Student: What is the target, and where does the binder sit?

Tutor: It is a BON domain-containing protein from a Gemmatimonadota bacterium. The site spans its strands, a neighbouring helix and its C-terminal tail, and faces two helices of a 91-residue minibinder. All structures and binding outcomes here are predictions, with no measurements behind them.

Student: The target sequence is MSDPDVRAAQKELNDRVLDRPGVTGTAVGLRGEHLCLKVYVTDAEAARKAGIPSSVRGVPVDVEVTGTFRRL

The starting binder is MSKELIENLKGLLQKQINAFEGILKAGLSNEAEIIEINSKNMVKEFSRILKRIDDPEVRSKLKKVISAGKKGDADLAIKKMKELIAFLSKQ

Binder Leu12 rests against target Tyr40. Gain, loss or no change from p.Leu12Val?

Tutor: A large predicted loss. No reliable pose emerges, but shorter valine may fail to reach the ring.

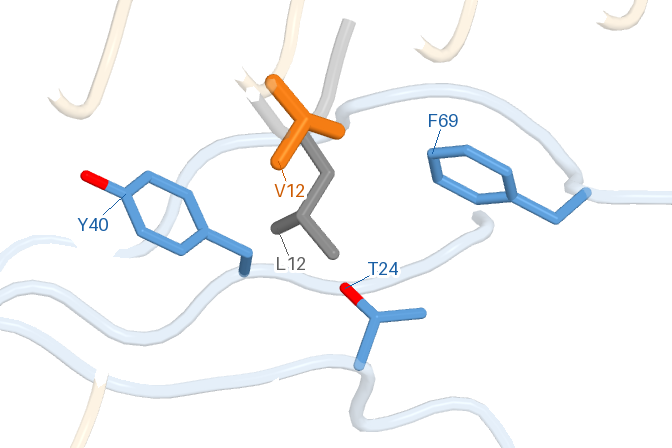
Binder p.Leu12Val near target Thr24, Tyr40 and Phe69, with the old side chain gray, the new orange and target residues blue. Each close-up shows one of several predicted models, with close polar atoms joined by dashes; the text counts only contacts that most of the models share.

Student: Binder Leu5 only grazes target Leu72. Does p.Leu5Phe lose or gain affinity?

Tutor: It gains a great deal of predicted affinity and is carried forward. Binder Phe5 and Leu9 both now meet target Phe69, so covering that hydrophobic ring probably helps.

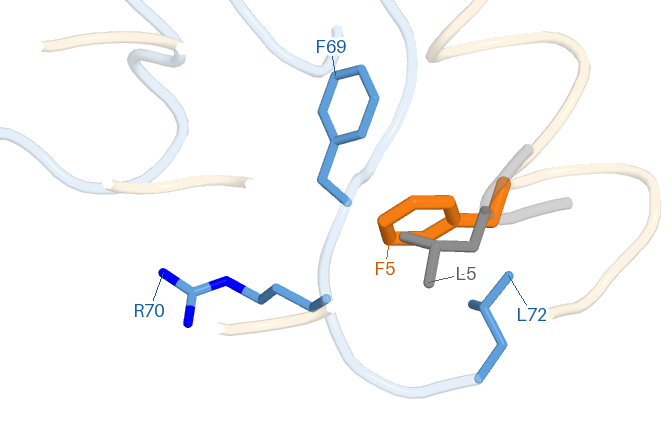
Binder p.Leu5Phe near target Phe69, Arg70 and Leu72.

Student: Binder Phe5 touches target Phe69, binder Asn8 hydrogen-bonds to target Thr68's backbone, and binder Glu33 pairs with target Arg7. With p.Phe5Ile, p.Asn8Leu and p.Glu33Asp, is the binder less sticky?

Tutor: Yes, far less in the prediction, with no dependable pose. Leucine's side chain cannot hydrogen-bond and aspartate has less reach, but no single mutation can be blamed.

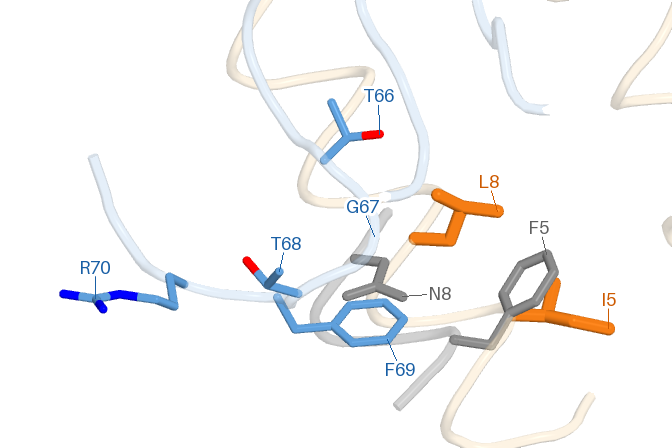
Binder p.Asn8Leu and p.Phe5Ile near target Thr66 through Arg70.

Student: Binder Asn38 touches target Ala27 and bonds to target Val28's backbone. If we swap in p.Asn38Met, does the hold change?

Tutor: Yes, the modelled hold is much weaker. The pose shifts and methionine hardly meets Val28. The amide probably anchors the binder to that strand, which a nonpolar side chain cannot do.

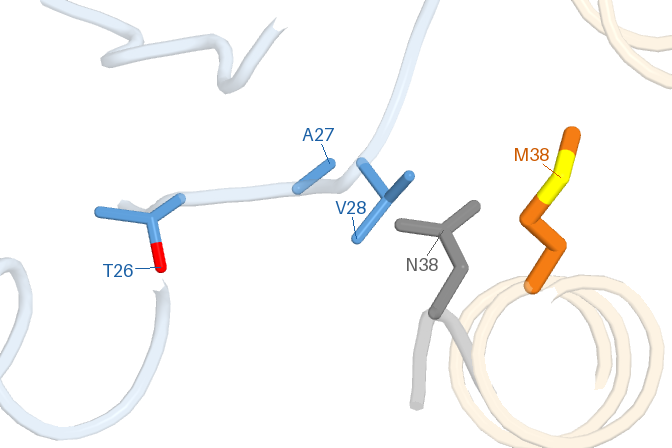
Binder p.Asn38Met near target Thr26, Ala27 and Val28.

Student: Binder Ala19 just brushes target Val28. Is p.Ala19Val better, worse or the same as the best design so far?

Tutor: Better, by prediction, and it is kept. Valine lies against target Lys38, binder Gln16 bonds to target Tyr40, and binder Ile23 reaches target Leu30. The extra bulk seems to fill a gap.

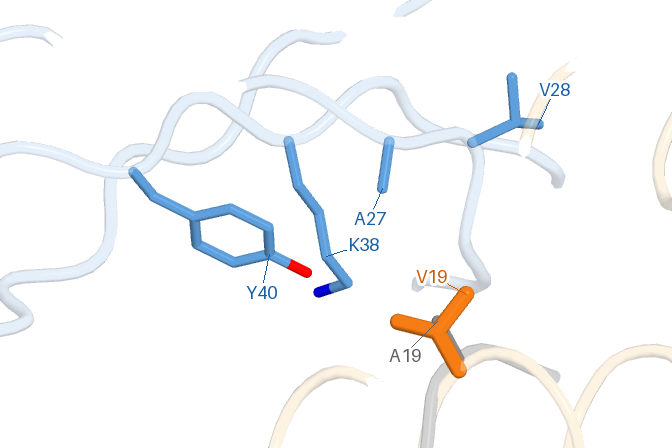
Binder p.Ala19Val near target Val28, Lys38 and Tyr40.

Student: Binder Arg52 leans on target Phe69 and bonds to its backbone. How would p.Arg52Leu change the interaction?

Tutor: Little change is expected, so arginine stays. Leucine still touches Phe69, suggesting the hydrogen bond is dispensable.

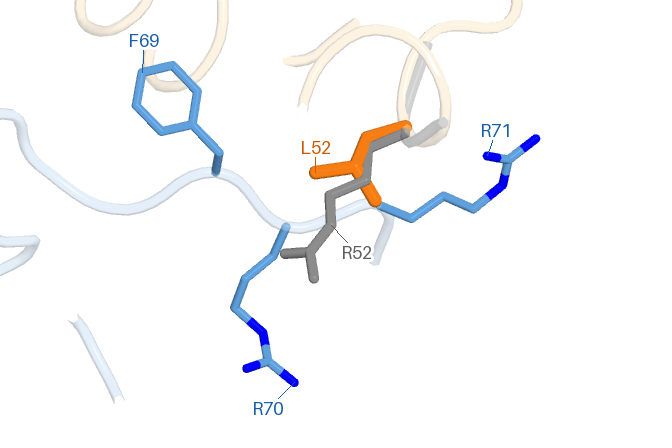
Binder p.Arg52Leu near target Phe69, Arg70 and Arg71.

Student: Binder Lys15 contacts target Tyr40 and Thr66 and forms a salt bridge with target Glu64. Gain, loss or no change from p.Lys15Arg?

Tutor: A large computed loss. Arginine keeps the bridge and bonds to target Val65's backbone, but leaves Tyr40 and Thr66. Charge alone apparently cannot make up for that packing.

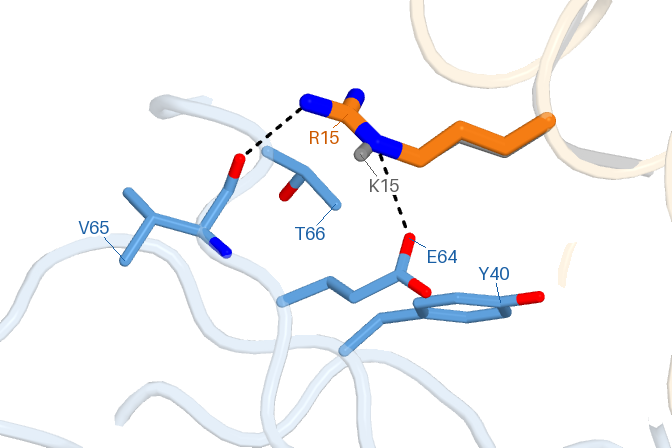
Binder p.Lys15Arg near target Tyr40, Glu64, Val65 and Thr66.

Student: Binder Gln14 has no lasting contact with the target. Does p.Gln14Glu lose or gain affinity?

Tutor: Neither, as modelled, and it is set aside. Glutamate also finds no partner, presumably because this position lies outside the interface.

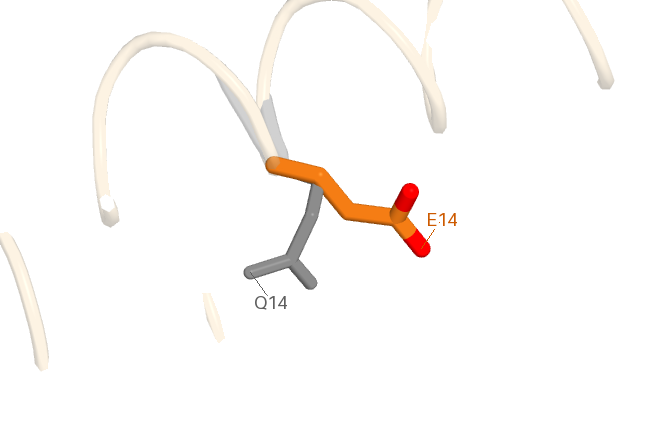
Binder p.Gln14Glu, with no target residue close enough to draw.

Student: Besides its backbone bond to target Thr68, binder Asn8 touches target Thr66, Gly67 and Phe69. With p.Asn8Gly, is the binder less sticky?

Tutor: Yes, it is predicted to be. Glycine loses the bond and only skims those residues, and its flexibility may also loosen the helix.

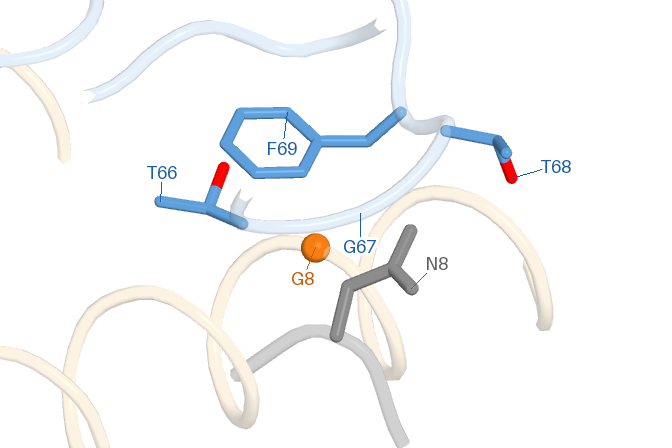
Binder p.Asn8Gly near target Thr66 through Phe69.

Student: Binder Asn8 holds the target's tail, binder Lys15 meets target Tyr40 and Glu64, and binder Ile23 touches target Gly29 and Leu30. Do p.Asn8Ser, p.Lys15Trp and p.Ile23Met together alter the hold?

Tutor: Yes, the predicted hold drops sharply, leaving no trustworthy pose. Tryptophan cannot form the salt bridge and serine may be too short, though their effects cannot be separated from methionine's.

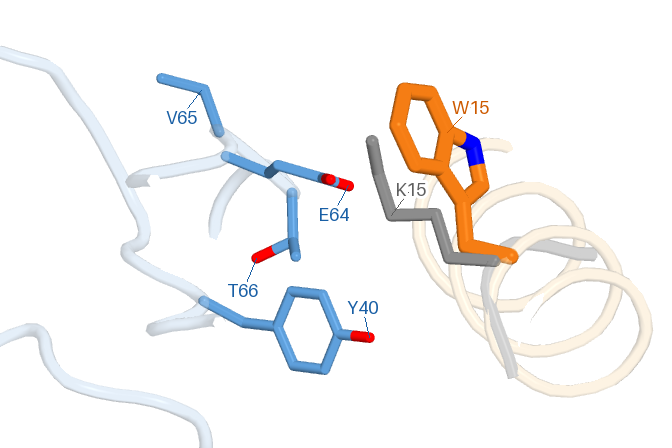
Binder p.Lys15Trp, laid onto the earlier design's pose, near target Tyr40 and Glu64.

Student: Binder Leu9 touches target Phe69, binder Val19 meets target Lys38, and binder Lys51's backbone bonds to target Arg71. Is the variant with p.Leu9Phe, p.Val19Ile and p.Lys51Glu better, worse or the same?

Tutor: Worse, by prediction. Isoleucine retains Lys38, but phenylalanine scarcely meets Phe69 and glutamate loses Arg71. A looser grip on the tail may be responsible.

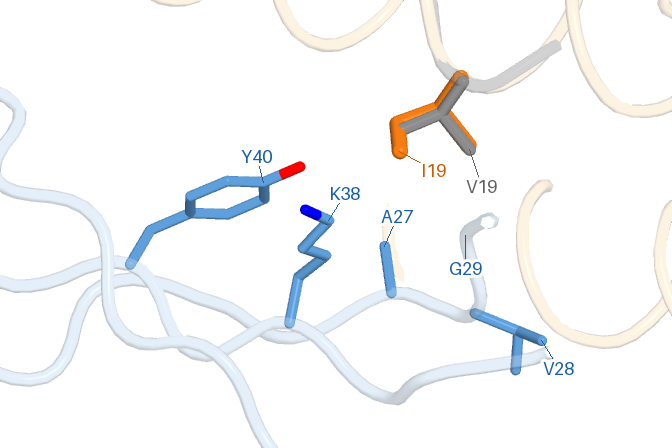
Binder p.Val19Ile near target Ala27, Val28, Lys38 and Tyr40.

Student: Binder Ile34 nestles against target Val28 and Leu35. How would p.Ile34Met change the interaction?

Tutor: It is expected to weaken it greatly. Methionine adds target Gly29 and Leu30, yet the binder's first helix loses contacts with target Gly67, Lys38 and Tyr40. The longer side chain may disturb how both helices sit.

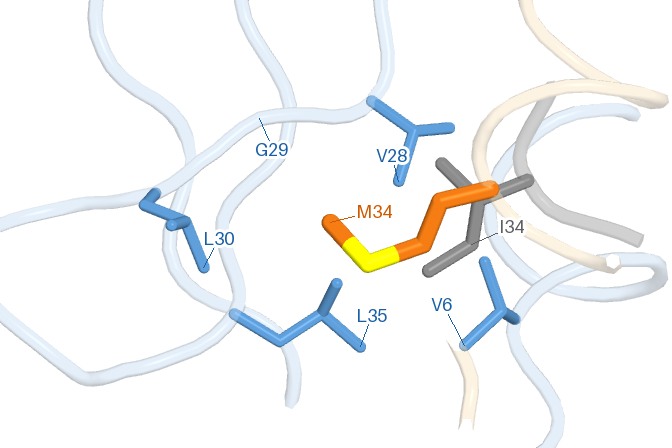
Binder p.Ile34Met near target Val28, Gly29, Leu30 and Leu35.

Student: Binder Arg52 still engages target Phe69. Gain, loss or no change from p.Arg52Pro?

Tutor: No real predicted change, so it is not kept. Proline touches target Arg71 instead. It usually disrupts helices, but may be tolerated this near a helix end.

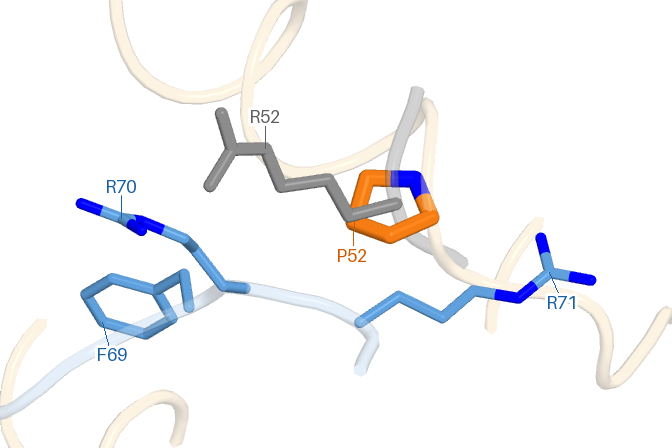
Binder p.Arg52Pro near target Phe69, Arg70 and Arg71.

Student: Binder Lys44 has no steady partner, binder Glu45 touches target Thr24, and binder Arg52 meets target Phe69. Do p.Lys44Arg, p.Glu45Met and p.Arg52Leu together lose or gain affinity?

Tutor: They gain predicted affinity, giving the best design so far. Arginine reaches target Leu18, methionine keeps Thr24, and leucine keeps Phe69. Since p.Arg52Leu alone is neutral, the other two may supply the gain through better packing, but neither is isolated.

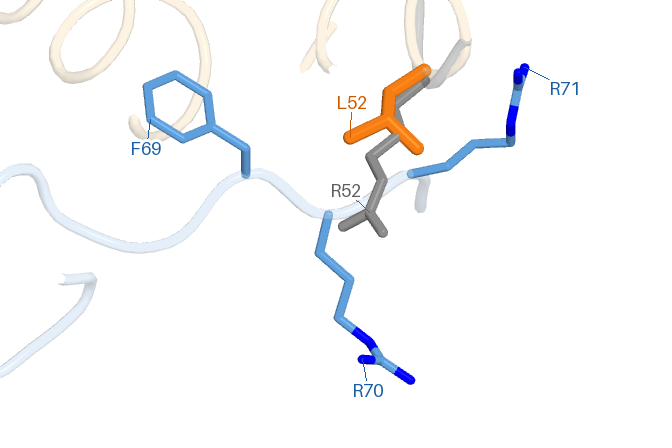
Binder p.Arg52Leu, one of three mutations, near target Phe69, Arg70 and Arg71.

Student: Binder Lys15 and Gln16 both contact target Tyr40, and binder Lys51 bonds to target Arg71. With p.Lys15Arg, p.Gln16Met and p.Lys51Glu, is the binder less sticky?

Tutor: No, about equally sticky as modelled, and none is kept. Methionine covers target Ala27 and Tyr40, and glutamate retains the backbone bond. Arginine keeps both Tyr40 and the bridge to target Glu64, perhaps explaining why it is tolerated here.

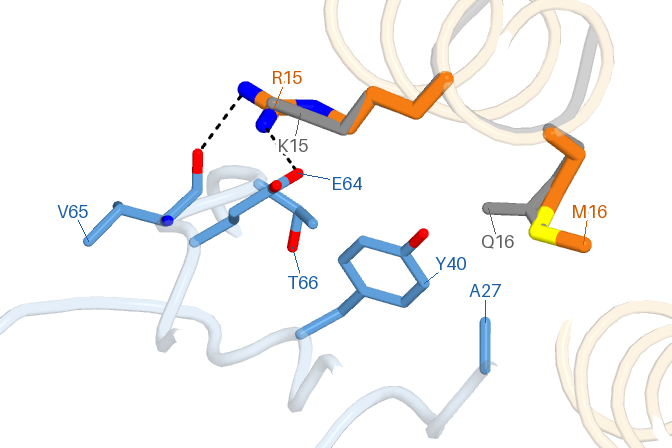
Binder p.Lys15Arg and p.Gln16Met near target Ala27, Tyr40 and Glu64.

Student: Binder Asn8 and Leu9 touch target Phe69, and binder Glu33 pairs with target Arg7. If we swap in p.Asn8Phe, p.Leu9Asp and p.Glu33Tyr, does the hold change?

Tutor: Yes, the computed hold is far weaker. Aspartate bonds to target Gly67, and tyrosine to target Asp3 and Arg7. However, position 33's salt bridge and position 8's hydrogen bond disappear, and binder positions 5, 9 and 12 leave Phe69. Those losses probably outweigh the new bonds.

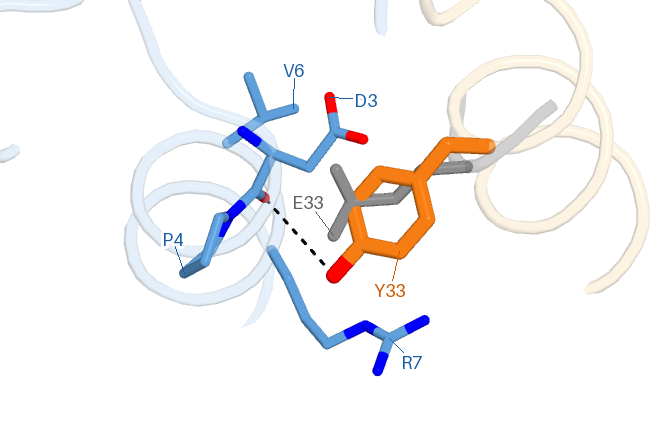
Binder p.Glu33Tyr near target Asp3, Val6 and Arg7.

Student: Binder Phe5 lies against target Phe69 and Arg70. Is p.Phe5Val better, worse or the same as the best design so far?

Tutor: About the same in the prediction, so phenylalanine stays. Valine still meets Phe69, suggesting that contact matters more than an aromatic ring. The contacts don't explain why the starting leucine misses it.

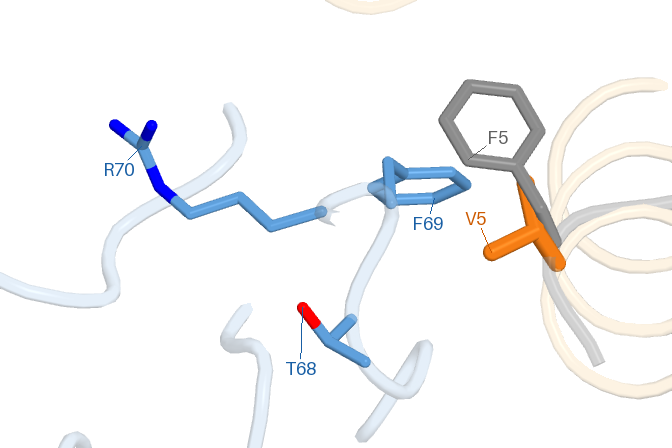
Binder p.Phe5Val near target Thr68, Phe69 and Arg70.

Student: Which design is best overall?

Tutor: The one carrying p.Leu5Phe, p.Ala19Val, p.Lys44Arg, p.Glu45Met and p.Arg52Leu. It is predicted to bind far better than the start, with a confidently modelled interface. Its sequence is MSKEFIENLKGLLQKQINVFEGILKAGLSNEAEIIEINSKNMVRMFSRILKLIDDPEVRSKLKKVISAGKKGDADLAIKKMKELIAFLSKQ

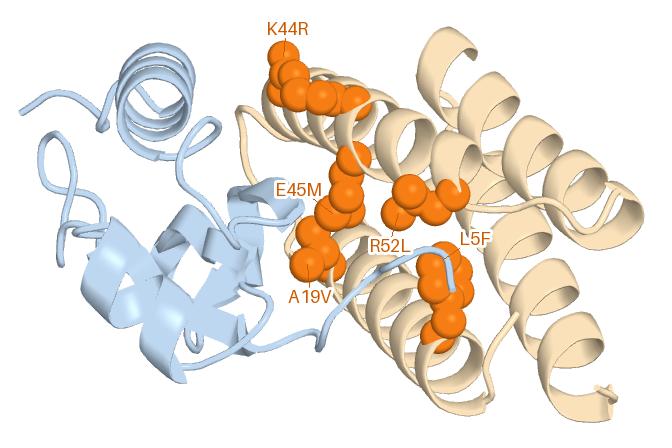
The whole final complex, with the target pale blue, the binder pale orange and side chains differing from the start as orange spheres.

Student: What does this target want from a binder?

Tutor: The predictions favor hydrophobic cover for target Phe69, including phenylalanine or valine at binder position 5 and leucines at 9 and 12. Binder Leu12 and Lys15 should reach target Tyr40, with the lysine also pairing with target Glu64. Binder Asn8 and Asn38 supply amides for the target's backbone, while binder Val19 and Ile34 provide compact, branched packing. Binder Glu33 and Glu36 complement target Arg7, though neither is tested alone.

Binder Arg44, Met45 and Leu52 are favored as a set, and positions 14 and 52 tolerate the changes tried. The predictions argue against shortening Leu12, removing either asparagine, putting methionine at 34, or pulling side chains away from target Tyr40 and Phe69.